Biochemist: The target is a Kangiellaceae protein of the group "arsenate reductase and related", possibly a single domain of it: MSKAVTIYGIPNCDTVRKAVKWLEANDIKHEFVDYRKNPLPRKEIESWDKAIGWETFLNKRSTAWKPLDQSVKDNIDRDSALDLMLEKVTLIKRPVLVLKDGSNIDVHLSFKPEQYQAIFN

The starting nanobody, numbered sequentially along its chain, is: EVQLVESGGGLVQPGRSLTLSCAASGFDVGISDLGWYRQAPGKQRELVALIEDDDTYYADSVKGRFTISRDNAKNSIYLQMNSLRPEDTALYYCAKRDQSYLGDPDDEFDYWGQGTQVTVSS

Structural biologist: All structures and binding effects here are computed predictions, not laboratory measurements.

Biochemist: Tell me if D55->R in the binder compromises binding.

Structural biologist: Yes, predicted binding is compromised. In CDR2, D55 rests against target T63 and forms a salt bridge with target K88. The candidate has no reliable modelled pose, but arginine presumably turns that attraction into repulsion. D55 stays.

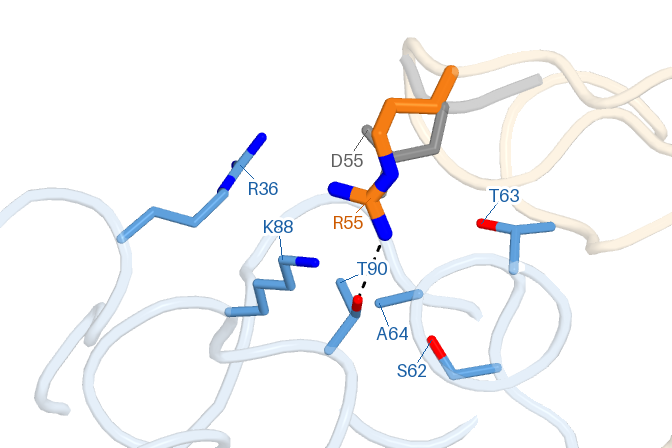
D55->R near target T63 and K88, with the old side chain gray, the new one orange and target residues blue. The close-ups each come from a single predicted structure, whose polar contacts are dashed; some don't hold up in repeat predictions, and the text doesn't count them.

Biochemist: True or false: the Y101->Q candidate binds less tightly than its parent, the best design so far.

Structural biologist: False; predicted binding is roughly equal. Y101 in CDR3 lies against target N59, K93 and R94, whereas glutamine only grazes target R61 and S110. Binder E52, D98 and L102 also lose contacts. These losses don't explain the unchanged outcome, though the ring seems dispensable. Without a gain, the parent stays.

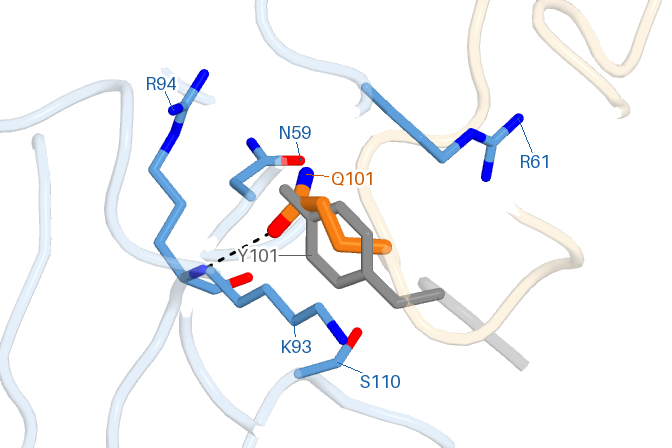
Y101->Q with target N59, R61, K93, R94 and S110.

Biochemist: After E52->M + D53->W, how well does the nanobody bind?

Structural biologist: Far less well, by prediction, so neither is kept. In CDR2, E52 hydrogen-bonds to target S62 and T63 and pairs with target R94, while D53 pairs with target R36. The new side chains can't be placed with confidence. Removing both acids beside these arginines may be costly, but I can't separate their effects.

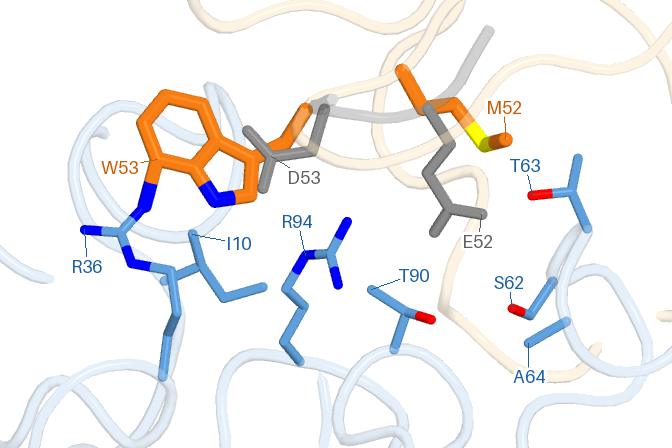
E52->M + D53->W with target R36, S62, T63 and R94.

Biochemist: Tell me if Y57->T + P105->L weakens binding.

Structural biologist: Yes, modelled binding is much weaker, and the parent stands. Y57 in CDR2 leans on target K66 and P67; P105 in CDR3 just brushes target R61. No dependable pose emerges. Threonine may cover too little surface, or losing the rigid proline may alter the loop's shape.

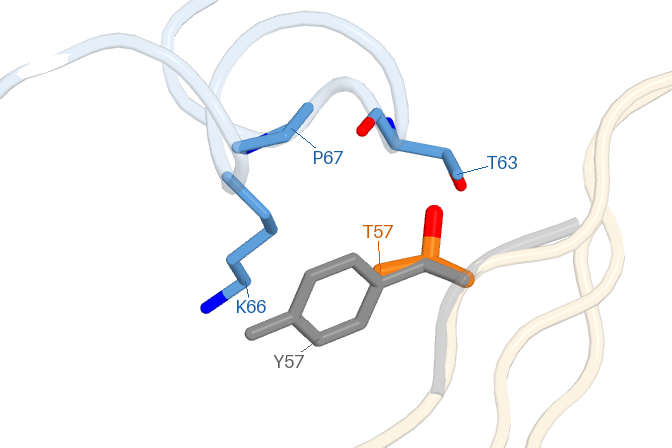
Y57->T, overlaid on the parent's pose, with target T63, K66 and P67.

Biochemist: True or false: E52->R + D110->I binds less tightly than the parent.

Structural biologist: True, it is predicted to bind far less tightly, and is dropped. E52->R reverses the charge facing target R94, and D110->I removes the CDR3 acid paired with target R61. Poorer charge matching is a plausible cause, though the new contacts are uncertain and either substitution could be responsible.

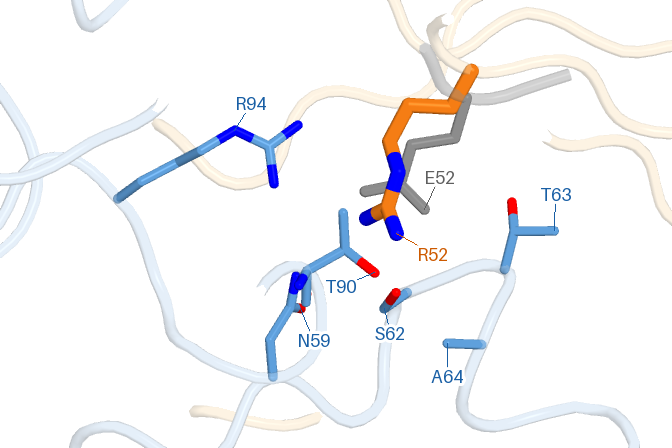
E52->R, overlaid on the parent's pose, with target S62, T63 and R94.

Biochemist: After I31->L + E52->D, how well does it bind?

Structural biologist: Probably less well than before, the model says, so both revert. I31 in CDR1 nestles against target N12, C13, D14 and R17, with a backbone hydrogen bond to that D14. Leucine shifts the side chain's branch point, and aspartate shortens the acid's reach. Lacking a trustworthy pose, I can't say which matters.

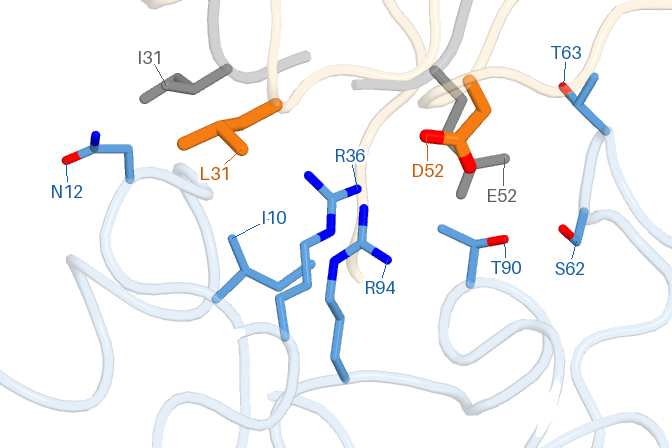
I31->L + E52->D with target I10, N12, T63 and R94.

Biochemist: Tell me if E52->D + Y101->S compromises binding.

Structural biologist: Yes, computed binding suffers, and the parent is retained. Both original residues touch target R94, the glutamate through charge and the tyrosine through packing. Shortening both might leave that region poorly held, although no reliable pose supports this inference.

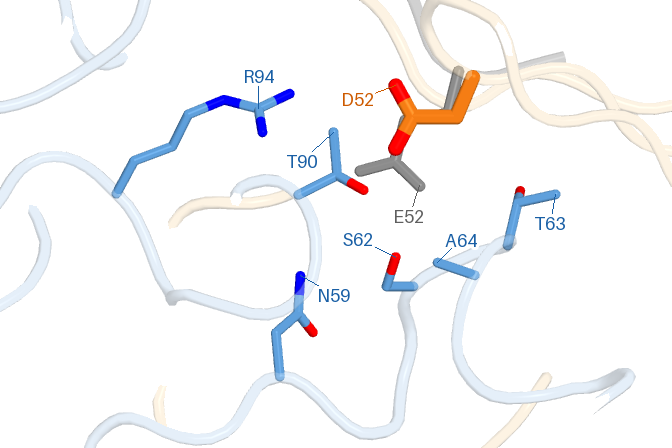
E52->D with target N59, S62, T63 and R94.

Biochemist: True or false: Y57->L binds less tightly than the parent.

Structural biologist: False; expected binding is about equal. Leucine still meets target K66 and P67 and also reaches target T63, while binder L50 loses touch with target K66. An aliphatic side chain apparently can stand in for the ring, though that doesn't establish whether the smaller threonine caused the earlier loss. Y57 stays.

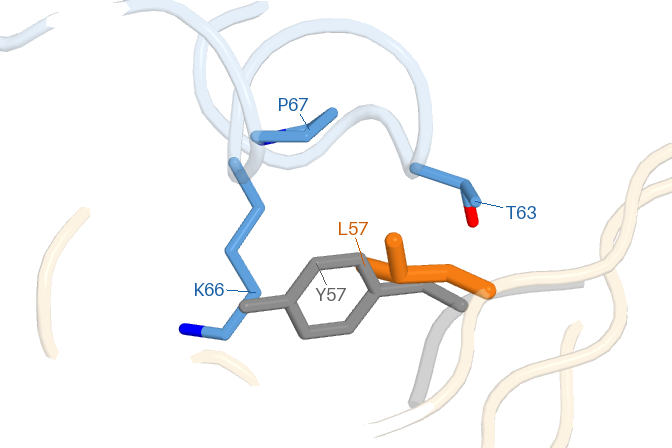
Y57->L with target T63, K66 and P67.

Biochemist: After I31->Y, how well does the nanobody bind?

Structural biologist: About as well as before, by prediction. Tyrosine keeps the packing against target N12, C13, D14 and R17, along with the backbone hydrogen bond. There seems to be room for a ring, but this one finds no new partners, and it isn't carried forward.

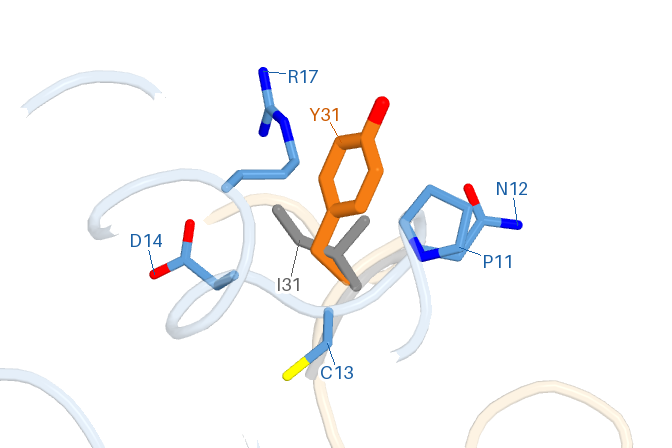
I31->Y with target N12, C13, D14 and R17.

Biochemist: Tell me if E52->H + D55->E hurts binding.

Structural biologist: Yes, predicted binding falls sharply, so neither is adopted. Histidine is mostly neutral and would poorly replace the acid facing target R94. Glutamate preserves the charge facing target K88 but adds length, which might misplace it. The pose is too uncertain to distinguish these explanations.

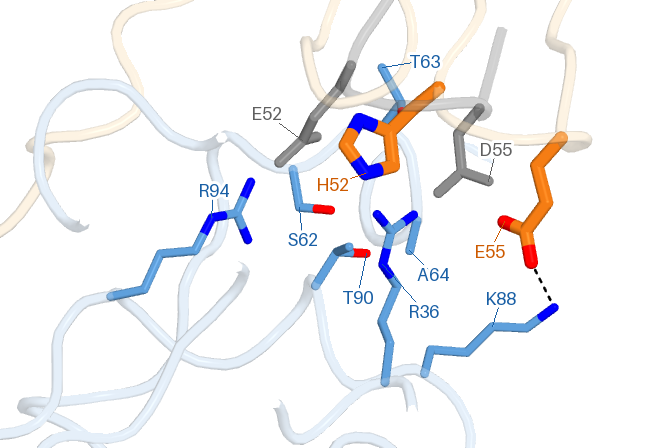
E52->H + D55->E with target S62, T63, K88 and R94.

Biochemist: True or false: L50->W + E52->D binds less tightly than the parent.

Structural biologist: True, far less tightly in the model, and the parent remains. L50 in CDR2 sits against target T63 and K66, and E52 contacts the same threonine. Tryptophan might crowd that surface while the shorter acid loses its hold, but there is no convincing pose to check.

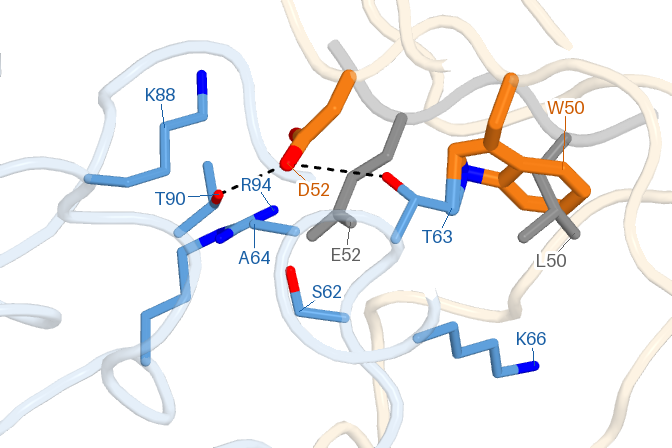
L50->W + E52->D with target T63, K66 and R94.

Biochemist: After E52->W + S100->E, how well does it bind?

Structural biologist: It is expected to bind much less well, and is set aside. Tryptophan puts a bulky, uncharged ring where E52 meets target S62, T63 and R94. S100 in CDR3 bonds through its backbone to target S110, which glutamate could do in principle. That makes the tryptophan suspect, but the pose is unresolved and the effects are inseparable.

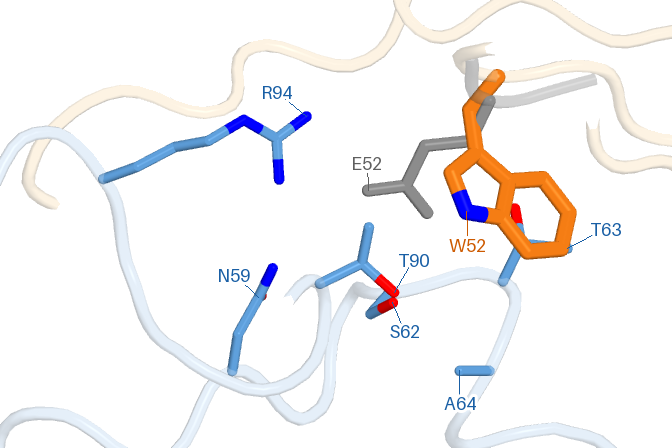
E52->W, overlaid on the parent's pose, with target S62, T63, T90 and R94.

Biochemist: Tell me if E52->D alone compromises binding.

Structural biologist: No, predicted binding is intact. Aspartate only packs against target T63, giving up glutamate's hydrogen bonds and salt bridge. Binder D33 trades its salt bridge to target R94 for a hydrogen bond to target T63, and binder I31 loses contact with target D14.

The D33 bond may partly compensate, but the contacts don't fully explain this tolerance. It suggests that the earlier losses involving E52->D depend on the accompanying substitutions, alone or in combination with it. The parent keeps E52.

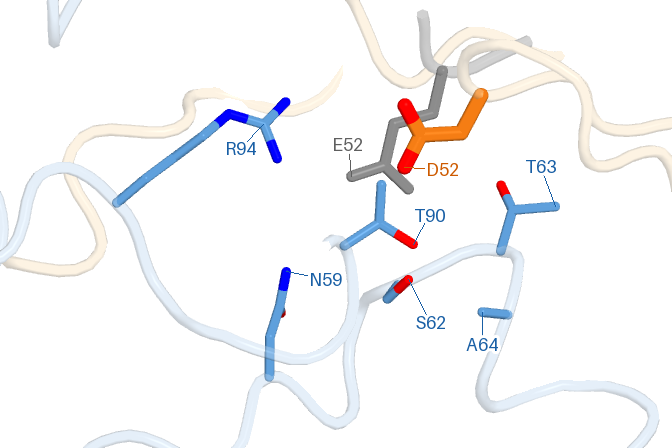
E52->D with target S62, T63, T90 and R94.

Biochemist: True or false: I31->F + R97->K binds less tightly than the parent.

Structural biologist: False; it is predicted to bind more tightly, and becomes the parent. F31 retains target N12 and C13, leaves target D14 and R17, and reaches target I10 and R36, while its backbone bonds to target R94. In CDR3, K97 keeps the hydrogen bond to target R61's backbone without arginine's packing.

Elsewhere, binder D33 exchanges its salt bridge with target R94 for hydrogen bonds to target T63, binder E52 loses its bond to that threonine's side chain, and binder D55 gains packing against target A64. Phenylalanine may suit the nonpolar target I10 better than the more polar tyrosine does, but neither substitution can take the credit alone.

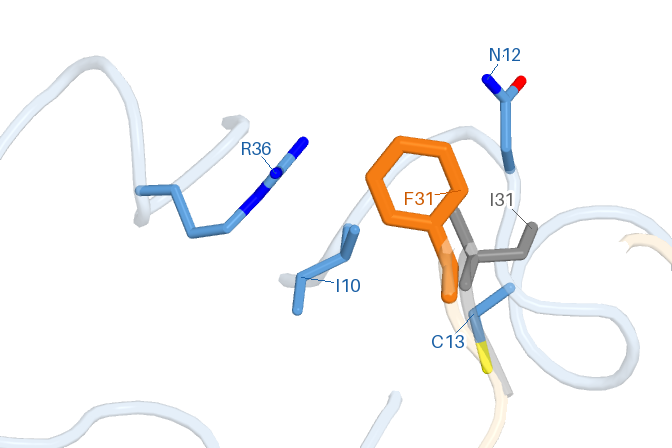
I31->F, with the previous binder overlaid on the new pose, near target I10, N12, C13 and R36.

Biochemist: After Q99->Y on this parent, how well does it bind?

Structural biologist: Far less well, according to the prediction, so Q99 stays. This CDR3 residue makes a backbone hydrogen bond to target S110, which doesn't itself explain a side-chain preference. The candidate has no credible pose; the rigid ring might crowd the interface or reshape the loop.

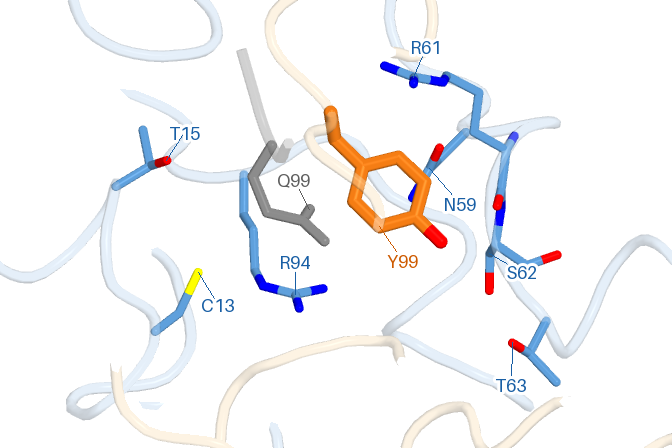
Q99->Y, overlaid on the parent's pose, with target T15, N59, R61 and R94.

Biochemist: Tell me if D53->F compromises binding.

Structural biologist: It doesn't; it greatly strengthens predicted binding, and is kept. In this parent, D53 only skims target R36 and T90, without the starting design's salt bridge. Phenylalanine packs against both, and against target I10. Binder K96 gains a salt bridge to target D14, while binder F31 loses its contacts with target R36 and R94, and binder D98 loses its backbone bond to target R61.

The likely benefit is that an underused charge gives way to a ring covering nonpolar surface, which even arginine and threonine offer through their carbon atoms. The earlier tryptophan here came with E52->M on a different parent, so it isn't a clean comparison.

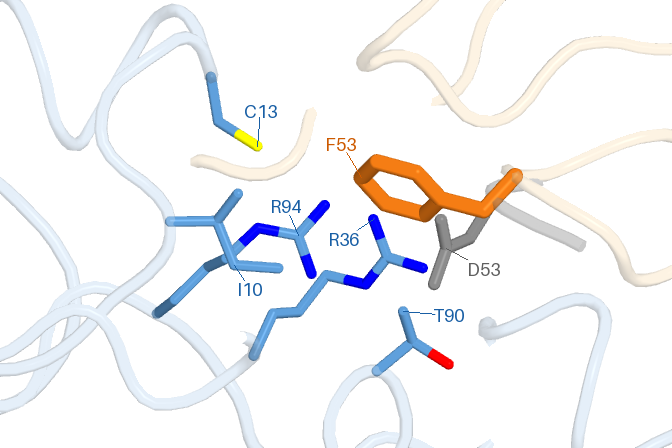
D53->F with target I10, R36 and T90.

Biochemist: Which design is best overall?

Structural biologist: The one carrying I31->F + D53->F + R97->K. It is predicted to bind far better than the start, with moderate confidence in its interface. Its sequence is: EVQLVESGGGLVQPGRSLTLSCAASGFDVGFSDLGWYRQAPGKQRELVALIEFDDTYYADSVKGRFTISRDNAKNSIYLQMNSLRPEDTALYYCAKKDQSYLGDPDDEFDYWGQGTQVTVSS

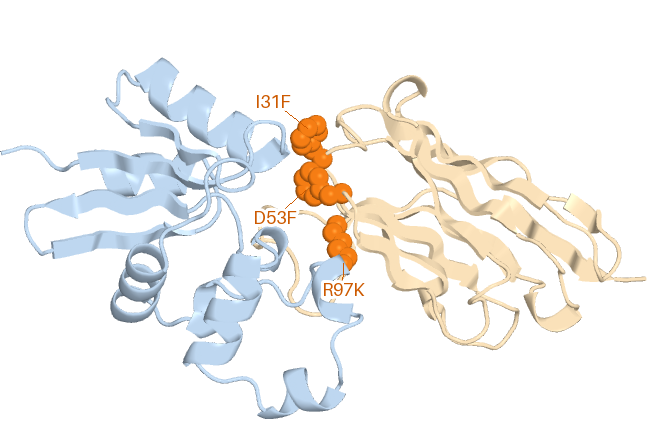
The whole final complex, with the target pale blue, the binder pale orange and the side chains from I31->F + D53->F + R97->K as orange spheres.

Biochemist: What does this target want from a binder?

Structural biologist: The predictions favor nonpolar packing around target I10, supplied by binder F31 and F53, with the clearest evidence for F53. They also favor acids facing the target's basic residues: binder E52 with target R94, binder D55 with target K88, and binder D110 with target R61. Binder K96 supplies the opposite pairing with target D14, and binder D33 hydrogen-bonds to target T63.

Binder L50 and Y57 cover the surface around target K66, while CDR3 holds target R61 and S110 through hydrogen bonds involving backbone atoms. In the starting design, aspartate at binder position 52, leucine at 57 and glutamine at 101 are each tolerated singly.

The predictions argue against arginine at binder position 55 and tyrosine at 99. They also disfavor losing the acid at 52 or 110, tryptophan at 50, and Y57->T + P105->L, though that evidence comes only from paired substitutions. Overall, they favor keeping well-paired charges and placing a hydrophobic ring where an acid makes little contact beside nonpolar surface.